# Antibody swaps against an iron-only hydrogenase system regulator

The target was a bacterial iron-only hydrogenase system regulator.

Target sequence: MDLRIAIVGIIVEDIKVSDKVNEVLHEYSQYIEGRMGLPKVDENVNVISIVMKAPQDEISAMTGKIGMIENVNCKAVYSRA

Starting antibody Fv, numbered sequentially along each chain: VH: QVQLVQSGAEVKKPGSSVKVSCKASGGSISYLVISWVRQAPGQGLEWMGWILPAFYDKNYAQKFQGRVIITADESSNTAYMELNSLKSEDTAVYYCAKERGGSGYGVVFADNGGLDIWGQGTMVTVSS VL: DIVLTQTPLSLPVSLGDQASISCRSSQSLLLSYGSRHLHWYLQKPGQSPKLLIYKVSNRFSGVPDRFSGSGSGTDFTLKISRVEAEDLGVYFCSQSRVFGSVTFGAGTKLELK

Predicted structure:
């Protein structure tokens, strides 16, 4: 089982969908090492950064689920190892 | 430096509700992860839930799901824990505590470092 | 859910003794993709708990170096190299993860013989 380290950037452009984003993050909490973020970067925009350590399939699954939420952009940046 | 100060002791009847407050100073509660933990007399610690106000996020312990409501009011810099349908078994000291890493300024930061700042506790006694 | 089992539940000591408190988890905390971390708290009589050790082995600010934490997987230990009177009280281990639940062990009372 090959673990990857990734930074997952999440831009929430409608605070009304926060509960949907949070629900996914809770589902994947076993893989999350840390959370950072800037609330209210603009009036309705929150920025969240998640540090993950997980198999790549799990990182991809989480980012895909979050990215399917309307008004949410989600991308992963992987460590080179 | 964040400090947490809780409301005073309460005596309640079975079937009623209690709402305990936890006022933060030295930082905005919006950027903090605030947990509620209770301790029955002579017993251990029992986690009830947490709130992160800036991201509209909460988590409740399964045991308290449906009876506990954790909220925050940014204007008063205060978190609240409301426990409904009280029973004698709910007699306990109720603590609020913040997760390590959060300073209450500028950004949310949570790295799973334990609960570093605790309120003084609020005794809630449930008796007929 | 994770269950933390502390042993012993009561630990009588003389001042100056070395003390060792065990915490065992029902699931591995530091395996492969574990982001669960184990912490230690001390609660003195009539006081709120205080964080001693976070993430297994890191002493919190102001905690004397006579306290040390170690362990991995399912077995964790808090050691006090030379017990002082101010160290008496109840020690709790705890596990947590980001976005997740928190659990506590039942506690270990460190008390004078």
């Amino acid at each position: 089982m090959d673990l990857r380290i990734a930074i997952v950037g999440i831009i929430v452009e409608d605070i009304k969908v926060s509960d949907k984003v949070n629900e996914v993050l809770h589902e994947y909490s076993q893989y999350i090492e840390g959370r950072m973020g800037l609330p209210k970067v603009d009036e309705n925009v929150n920025v969240i950064s998640i540090v993950m350590k997980a198999p790549q399939d799990e990182i991809s699954a989480m980012t895909g689920k979050i990215g399917m939420i309307e008004n949410v952009n989600c991308k992963a940046v992987y460590s080179r190892a | 430096q964040v400090q947490l100060v809780q409301s005073g002791a309460e005596v309640k009847k079975p079937g009623s509700s209690v709402k305990v407050s936890c006022k933060a100073s030295g930082g905005s509660i919006s950027y903090l992860v605030i947990s509620w933990v209770r301790q029955a007399p002579g017993q251990g610690l029992e986690w009830m839930g947490w709130i992160l106000p800036a991201f509209y996020d909460k988590n409740y312990a399964q045991k308290f799901q449906g009876r506990v409501i954790i909220t925050a009011d940014e204007s008063s810099n205060t978190a609240y824990m409301e426990l409904n349908s009280l029973k004698s078994e709910d007699t306990a000291v109720y603590y609020c505590a913040k997760e390590r890493g959060g300073s209450g300024y500028g950004v949310v930061f949570a790295d799973n470092g334990g609960l570093d700042i605790w309120g003084q506790g609020t005794m809630v006694t449930v008796s007929s | 859910d994770i269950v933390l089992t502390q042993t012993p539940l009561s630990l009588p000591v003389s001042l100056g003794d070395q003390a060792s408190i065990s915490c065992r988890s029902s699931q591995s905390l530091l395996l492969s993709y574990g982001s669960r971390h184990l912490h230690w708290y001390l609660q003195k009589p009539g006081q709120s708990p205080k964080l001693l050790i976070y993430k297994v082995s890191n002493r919190f600010s102001g905690v004397p170096d006579r306290f040390s934490g170690s362990g991995s997987g399912t077995d964790f230990t808090l050691k006090i190299s030379r017990v002082e009177a101010e160290d008496l009280g109840v020690y709790f281990c705890s596990q947590s993860r980001v976005f997740g639940s928190v659990t506590f062990g039942a506690g270990t009372k460190l008390e004078l013989k």

All structures and effects on binding were computed estimates, and none was tested by experiment.

## The heavy-chain loops

Heavy-chain Y31V came out ahead in the prediction and became the working design. In CDR-H1, valine rested against target P39 as tyrosine had. Elsewhere, heavy-chain A54 gained a backbone hydrogen bond to target N46, while light-chain R97 lost its packing against target S29. The benefit may have been indirect.

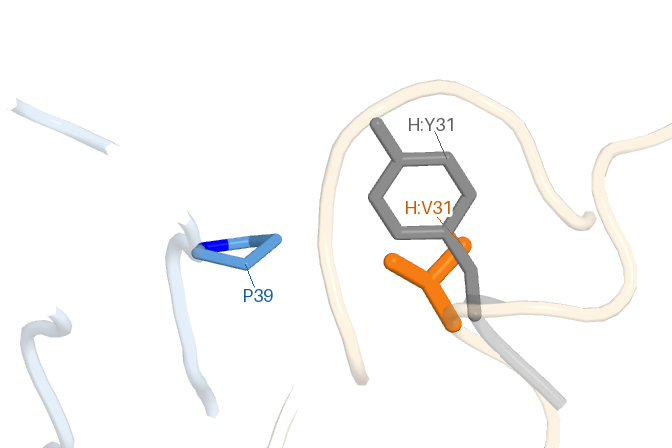
Heavy-chain Y31V beside target P39, with the old side chain gray, the new one orange and the target blue. Dashes in these pictures mark polar contacts in a single prediction; the description keeps to bonds found in a majority of the models.

Heavy-chain D111Y was predicted to be damaging and was dropped. Both side chains at this CDR-H3 position only grazed target E33 and G34. Heavy-chain V31 lost contact with target P39, but the local contacts offered no explanation.

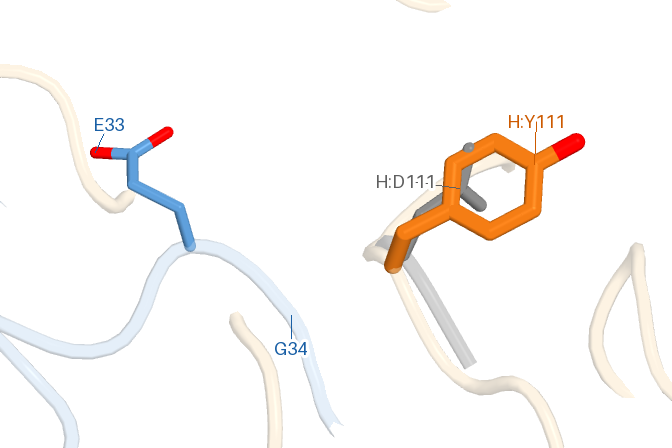
Heavy-chain D111Y near target E33 and G34.

Heavy-chain D57G fell far behind the working design in the prediction. This CDR-H2 aspartate had touched target N22, hydrogen-bonded to target H26 and formed a salt bridge with target R35. The glycine variant could not be placed reliably, plausibly because these anchoring interactions were gone and the loop was more flexible.

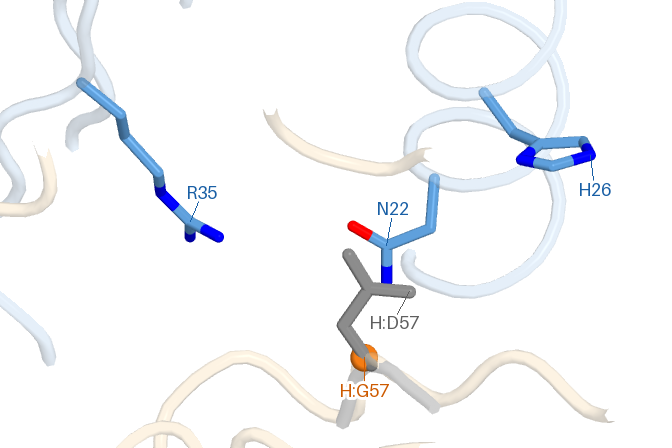
Heavy-chain D57G with target N22, H26 and R35.

Heavy-chain D111R came out behind in the prediction and was set aside. Aspartate had skimmed target E33 and G34, and arginine skimmed only E33. Its opposite charge produced no salt bridge with that glutamate, and such faint contacts did not account for the decline.

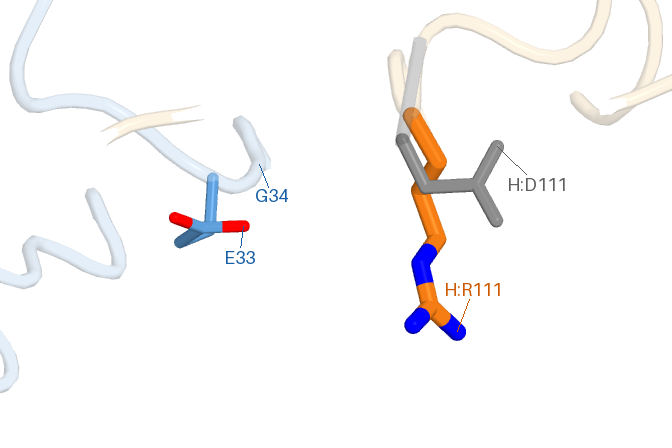
Heavy-chain D111R near target E33 and G34.

The heavy-chain F55L swap was predicted to be severely damaging. In CDR-H2, phenylalanine had lain across target G37, L38, P39, N46 and I48. Leucine kept the backbone hydrogen bond to target N22 but covered only N46 and I48, and heavy-chain V31 lost target P39. A branched side chain apparently fitted this strand surface less well than a flat ring.

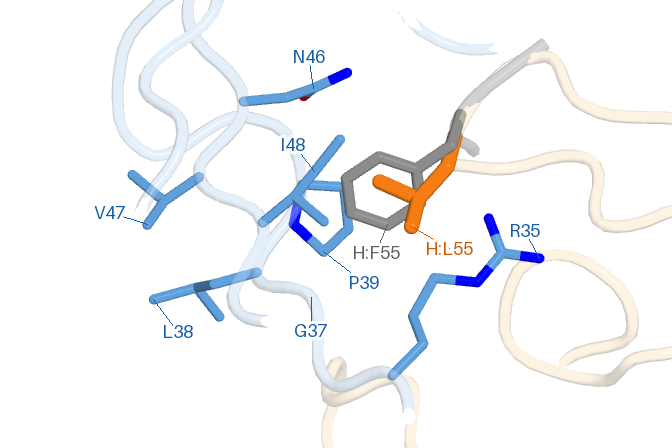
Heavy-chain F55L with target R35, G37, L38, P39, N46, V47 and I48.

The prediction put heavy-chain A54V far behind. Valine still touched target P39 but lacked alanine's backbone hydrogen bond to target N46. Heavy-chain F55 also came away from target L38 and P39, and heavy-chain V31 from P39, suggesting that added bulk here unsettled the neighbors.

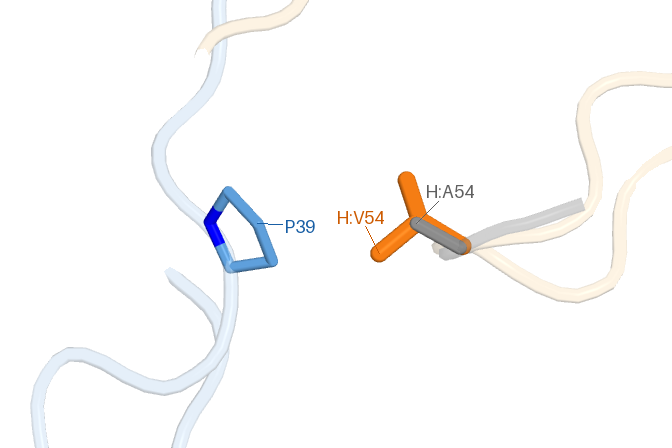
Heavy-chain A54V beside target P39.

## CDR-H2 and the third loops, between the target's helix and strands

Heavy-chain D57N with light-chain F99H was predicted to be strongly damaging. Asparagine hydrogen-bonded to target N22 but gave up the bond to target H26 and the salt bridge to target R35. In CDR-L3, phenylalanine had contacted target L25, H26, I32, R35 and I50, whereas histidine reached only I32 and R35. Lost charge, reduced hydrophobic contact or both could have been responsible.

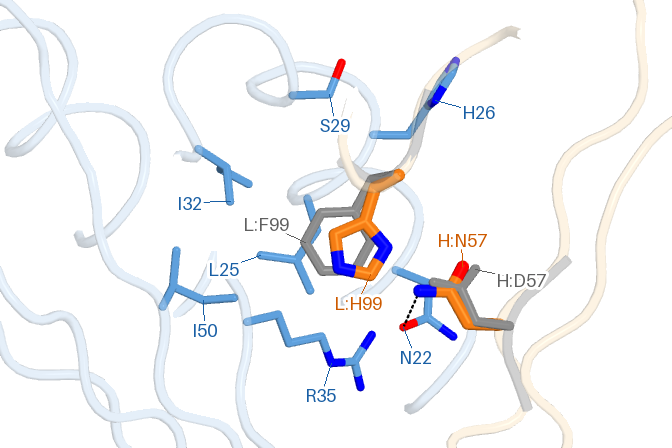
Heavy-chain D57N and light-chain F99H with target N22, L25, H26, I32, R35 and I50.

Heavy-chain F55H/D111T was predicted to be tolerated, finishing about level, and was not carried forward. Histidine traded much of phenylalanine's packing for hydrogen bonds to target R35, N46 and the V47 backbone, while lying against R35 and I48. Threonine stayed on the fringe of target E33 and G34, and heavy-chain A54 lost its bond to target N46. The new polar contacts may have offset the losses.

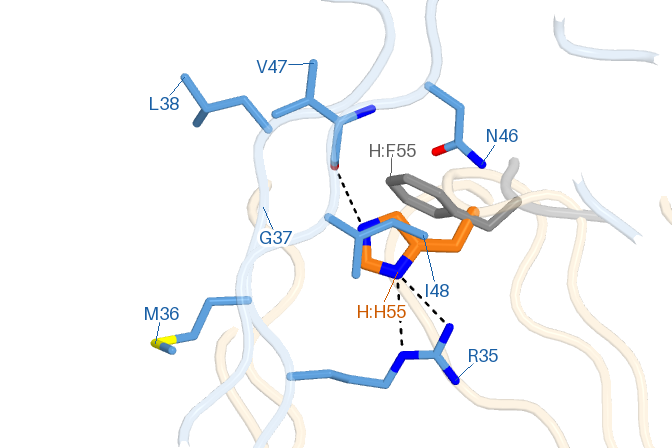
Heavy-chain F55H with target R35, G37, L38, N46, V47 and I48.

Heavy-chain Y56N/V107L came out far behind in the prediction. Tyrosine had leaned on target I15 and S18; asparagine instead hydrogen-bonded to target D19, keeping the backbone bond to target N22. Leucine, like valine, merely brushed target G37 and L38. Heavy-chain A54 also lost its bond to target N46. The missing tyrosine ring was a plausible cause, though neither swap was isolated.

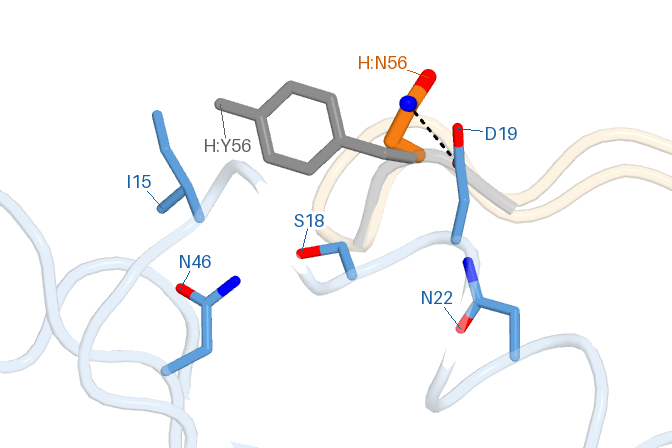
Heavy-chain Y56N with target I15, S18, D19, N22 and N46.

Heavy-chain F55L/Y56W was predicted to do severe damage. Tryptophan preserved tyrosine's contacts with target I15, S18 and N22, but leucine's packing shrank to target I48, and heavy-chain V31 lost target P39. Since heavy-chain F55L had been very costly alone, this step said little about tryptophan.

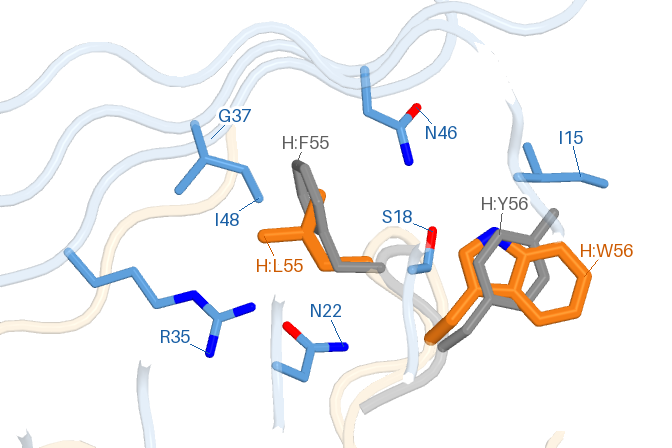
Heavy-chain F55L/Y56W with target I15, S18, N22, G37, N46 and I48.

Heavy-chain D57Q with light-chain F99Q landed far behind in the prediction. Both glutamines hydrogen-bonded to target R35, but the salt bridge disappeared, and the light-chain glutamine packed only against target L25. Heavy-chain F55 and Y56 also lost their backbone bonds to target N22. Neutral amides seemed unable to replace the charge and hydrophobic surface removed together.

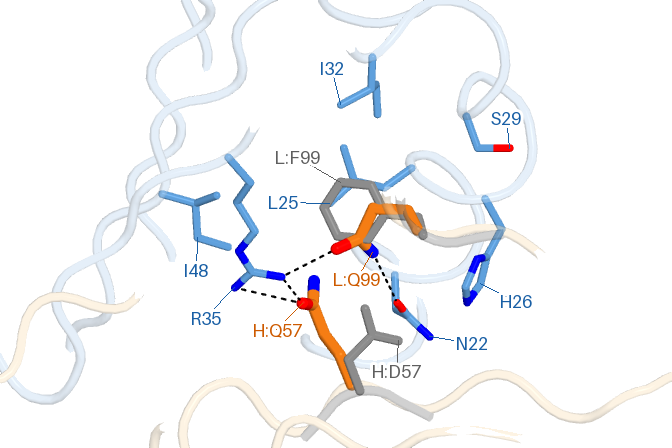
Heavy-chain D57Q and light-chain F99Q with target N22, L25, H26, I32 and R35.

Heavy-chain F109V was predicted to be tolerated, with no clear change, and the working design stayed as it was. Phenylalanine in CDR-H3 had rested on target M36, while valine hardly reached target R35. Light-chain V98 picked up a contact with target G34. The ring's contact therefore appeared dispensable.

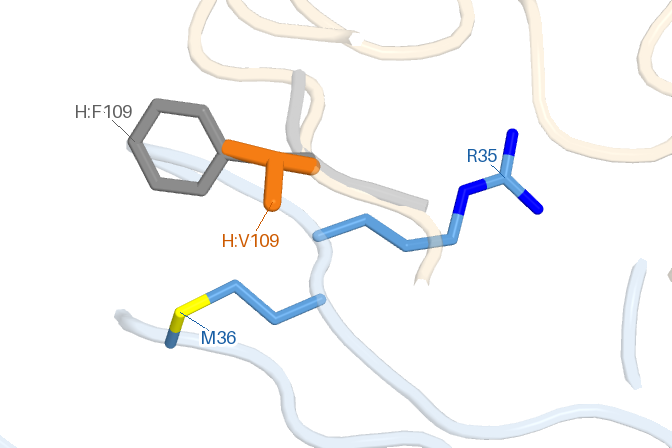
Heavy-chain F109V beside target R35 and M36.

## The light-chain loops and their heavy-chain neighbors

Heavy-chain Y56W with light-chain Y33H was predicted to be highly damaging. Tryptophan again retained the contacts with target I15, S18 and N22. In CDR-L1, histidine kept tyrosine's contact with target L3 but lost target Y31. That loss may have mattered, although a cost from the larger tryptophan could not be excluded.

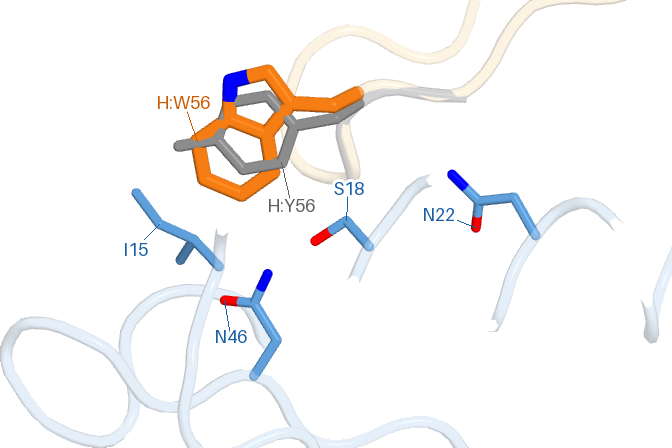
Heavy-chain Y56W with target I15, S18, N22 and N46.

Heavy-chain L52F trailed far behind in the prediction. Both side chains at this CDR-H2 position lay against target R35. Heavy-chain V108 gained contact with target P39, but heavy-chain V31 lost it, and heavy-chain F55 lost target L38. The larger ring may have displaced the surrounding loops.

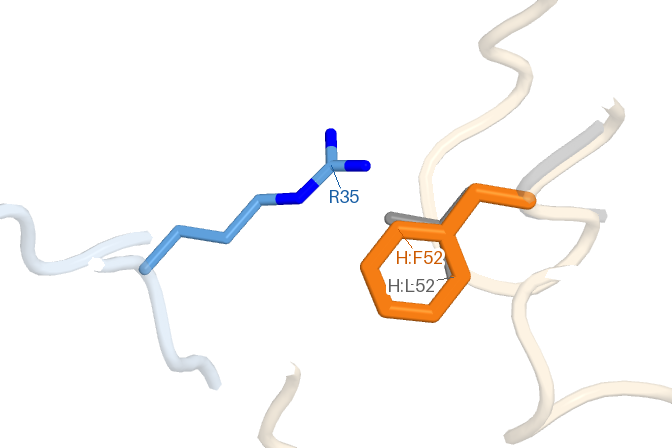
Heavy-chain L52F beside target R35.

Light-chain S35D was predicted to be damaging and was discarded. The CDR-L1 serine had hydrogen-bonded to the backbone of target Q30. Aspartate lost that bond and sat against target E33, where the two negative charges probably repelled each other.

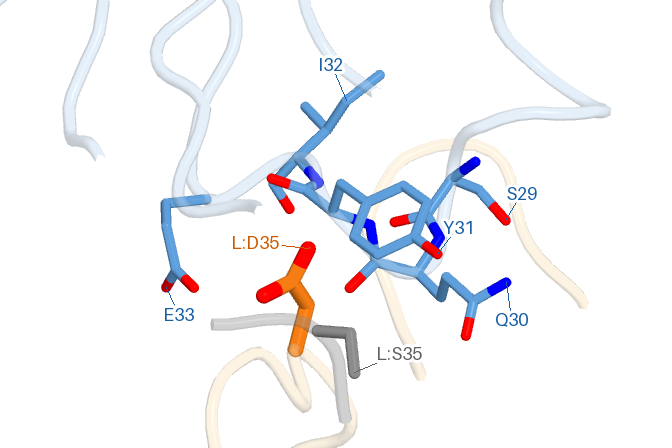
Light-chain S35D with target S29, Q30, Y31, I32 and E33.

Light-chain R97Q/F99I came out far ahead in the prediction and became the working design. Arginine had rested against target Q30, whereas glutamine hydrogen-bonded to the backbone of target S29. Isoleucine kept phenylalanine's contacts with target L25, H26, I32 and R35, exchanging I50 for S29. Heavy-chain D57, N59 and V108 gained packing against target R35, H26 and M36, respectively, although heavy-chain F55 lost target L38. The smaller side chains may have let both chains settle closer, but neither swap could be credited alone.

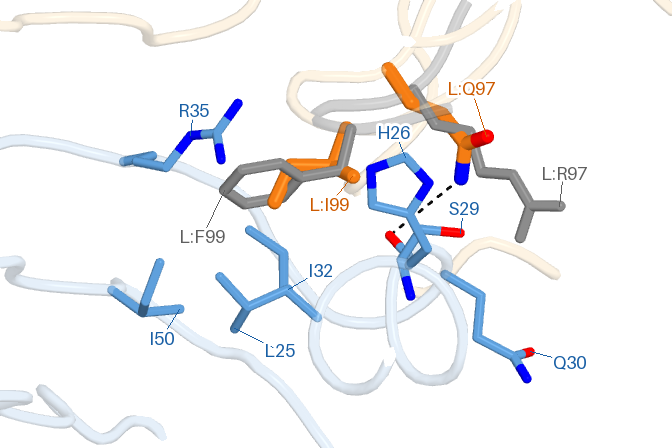
Light-chain R97Q/F99I with target L25, H26, S29, Q30, I32, R35 and I50.

Heavy-chain V31W/Y56T was predicted to be severely damaging to this new working design. Tryptophan touched target P39 as valine had. Threonine lost tyrosine's packing against target I15 and S18 and its backbone bond to target N22, leaving only glancing contacts. Heavy-chain A54 lost its bond to target N46, and the packing just gained by heavy-chain D57 and N59 vanished. Either swap could have contributed.

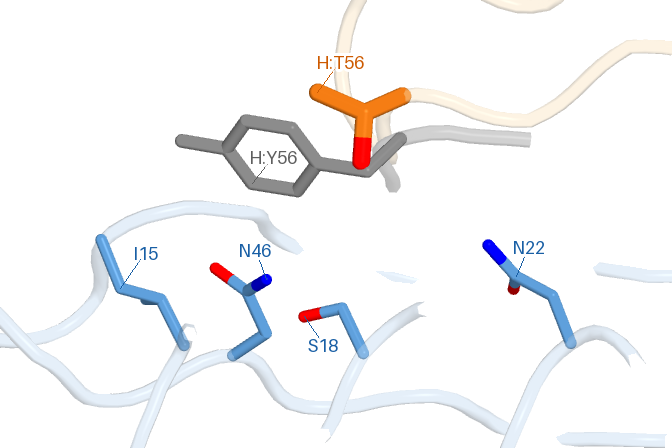
Heavy-chain Y56T with target I15, S18, N22 and N46.

## The whole interface

The best design carried heavy-chain Y31V and light-chain R97Q/F99I. It came out far ahead of the starting antibody in the prediction, with a confidently modeled interface.

Final sequence: VH: QVQLVQSGAEVKKPGSSVKVSCKASGGSISVLVISWVRQAPGQGLEWMGWILPAFYDKNYAQKFQGRVIITADESSNTAYMELNSLKSEDTAVYYCAKERGGSGYGVVFADNGGLDIWGQGTMVTVSS VL: DIVLTQTPLSLPVSLGDQASISCRSSQSLLLSYGSRHLHWYLQKPGQSPKLLIYKVSNRFSGVPDRFSGSGSGTDFTLKISRVEAEDLGVYFCSQSQVIGSVTFGAGTKLELK

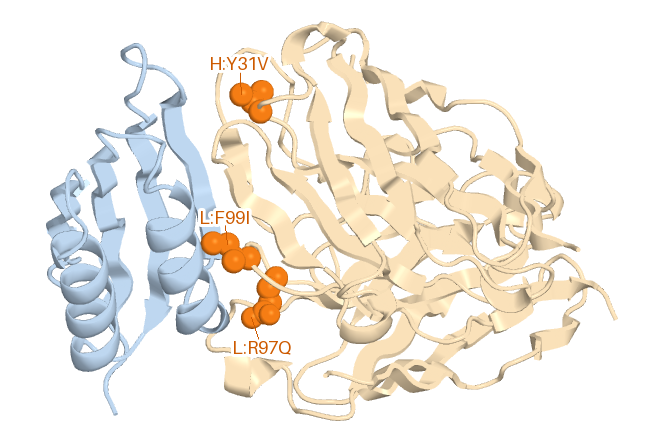
The final complex, with the target pale blue, the antibody pale orange and side chains changed from the start as orange spheres.

The predictions favored an interface anchored by CDR-H2. They preferred small heavy-chain A54 beside target P39, leucine over phenylalanine at heavy-chain 52, and acidic heavy-chain D57 facing target H26 and R35. A flat ring suited heavy-chain 55, where histidine was tolerated in a paired swap. Heavy-chain Y56 was best retained against target I15 and S18, though it was never changed alone. In CDR-H3, heavy-chain V108 and A110 paired backbone to backbone with target G37 and R35.

The predictions also favored valine over tyrosine at heavy-chain 31, and a hydrogen-bonding glutamine at light-chain 97 together with hydrophobic isoleucine at light-chain 99, facing target L25 and I32. They disfavored extra bulk at heavy-chain 52 or 54, removing the acid at heavy-chain 57, tyrosine or arginine at heavy-chain 111, and a negative charge at light-chain 35 beside target E33.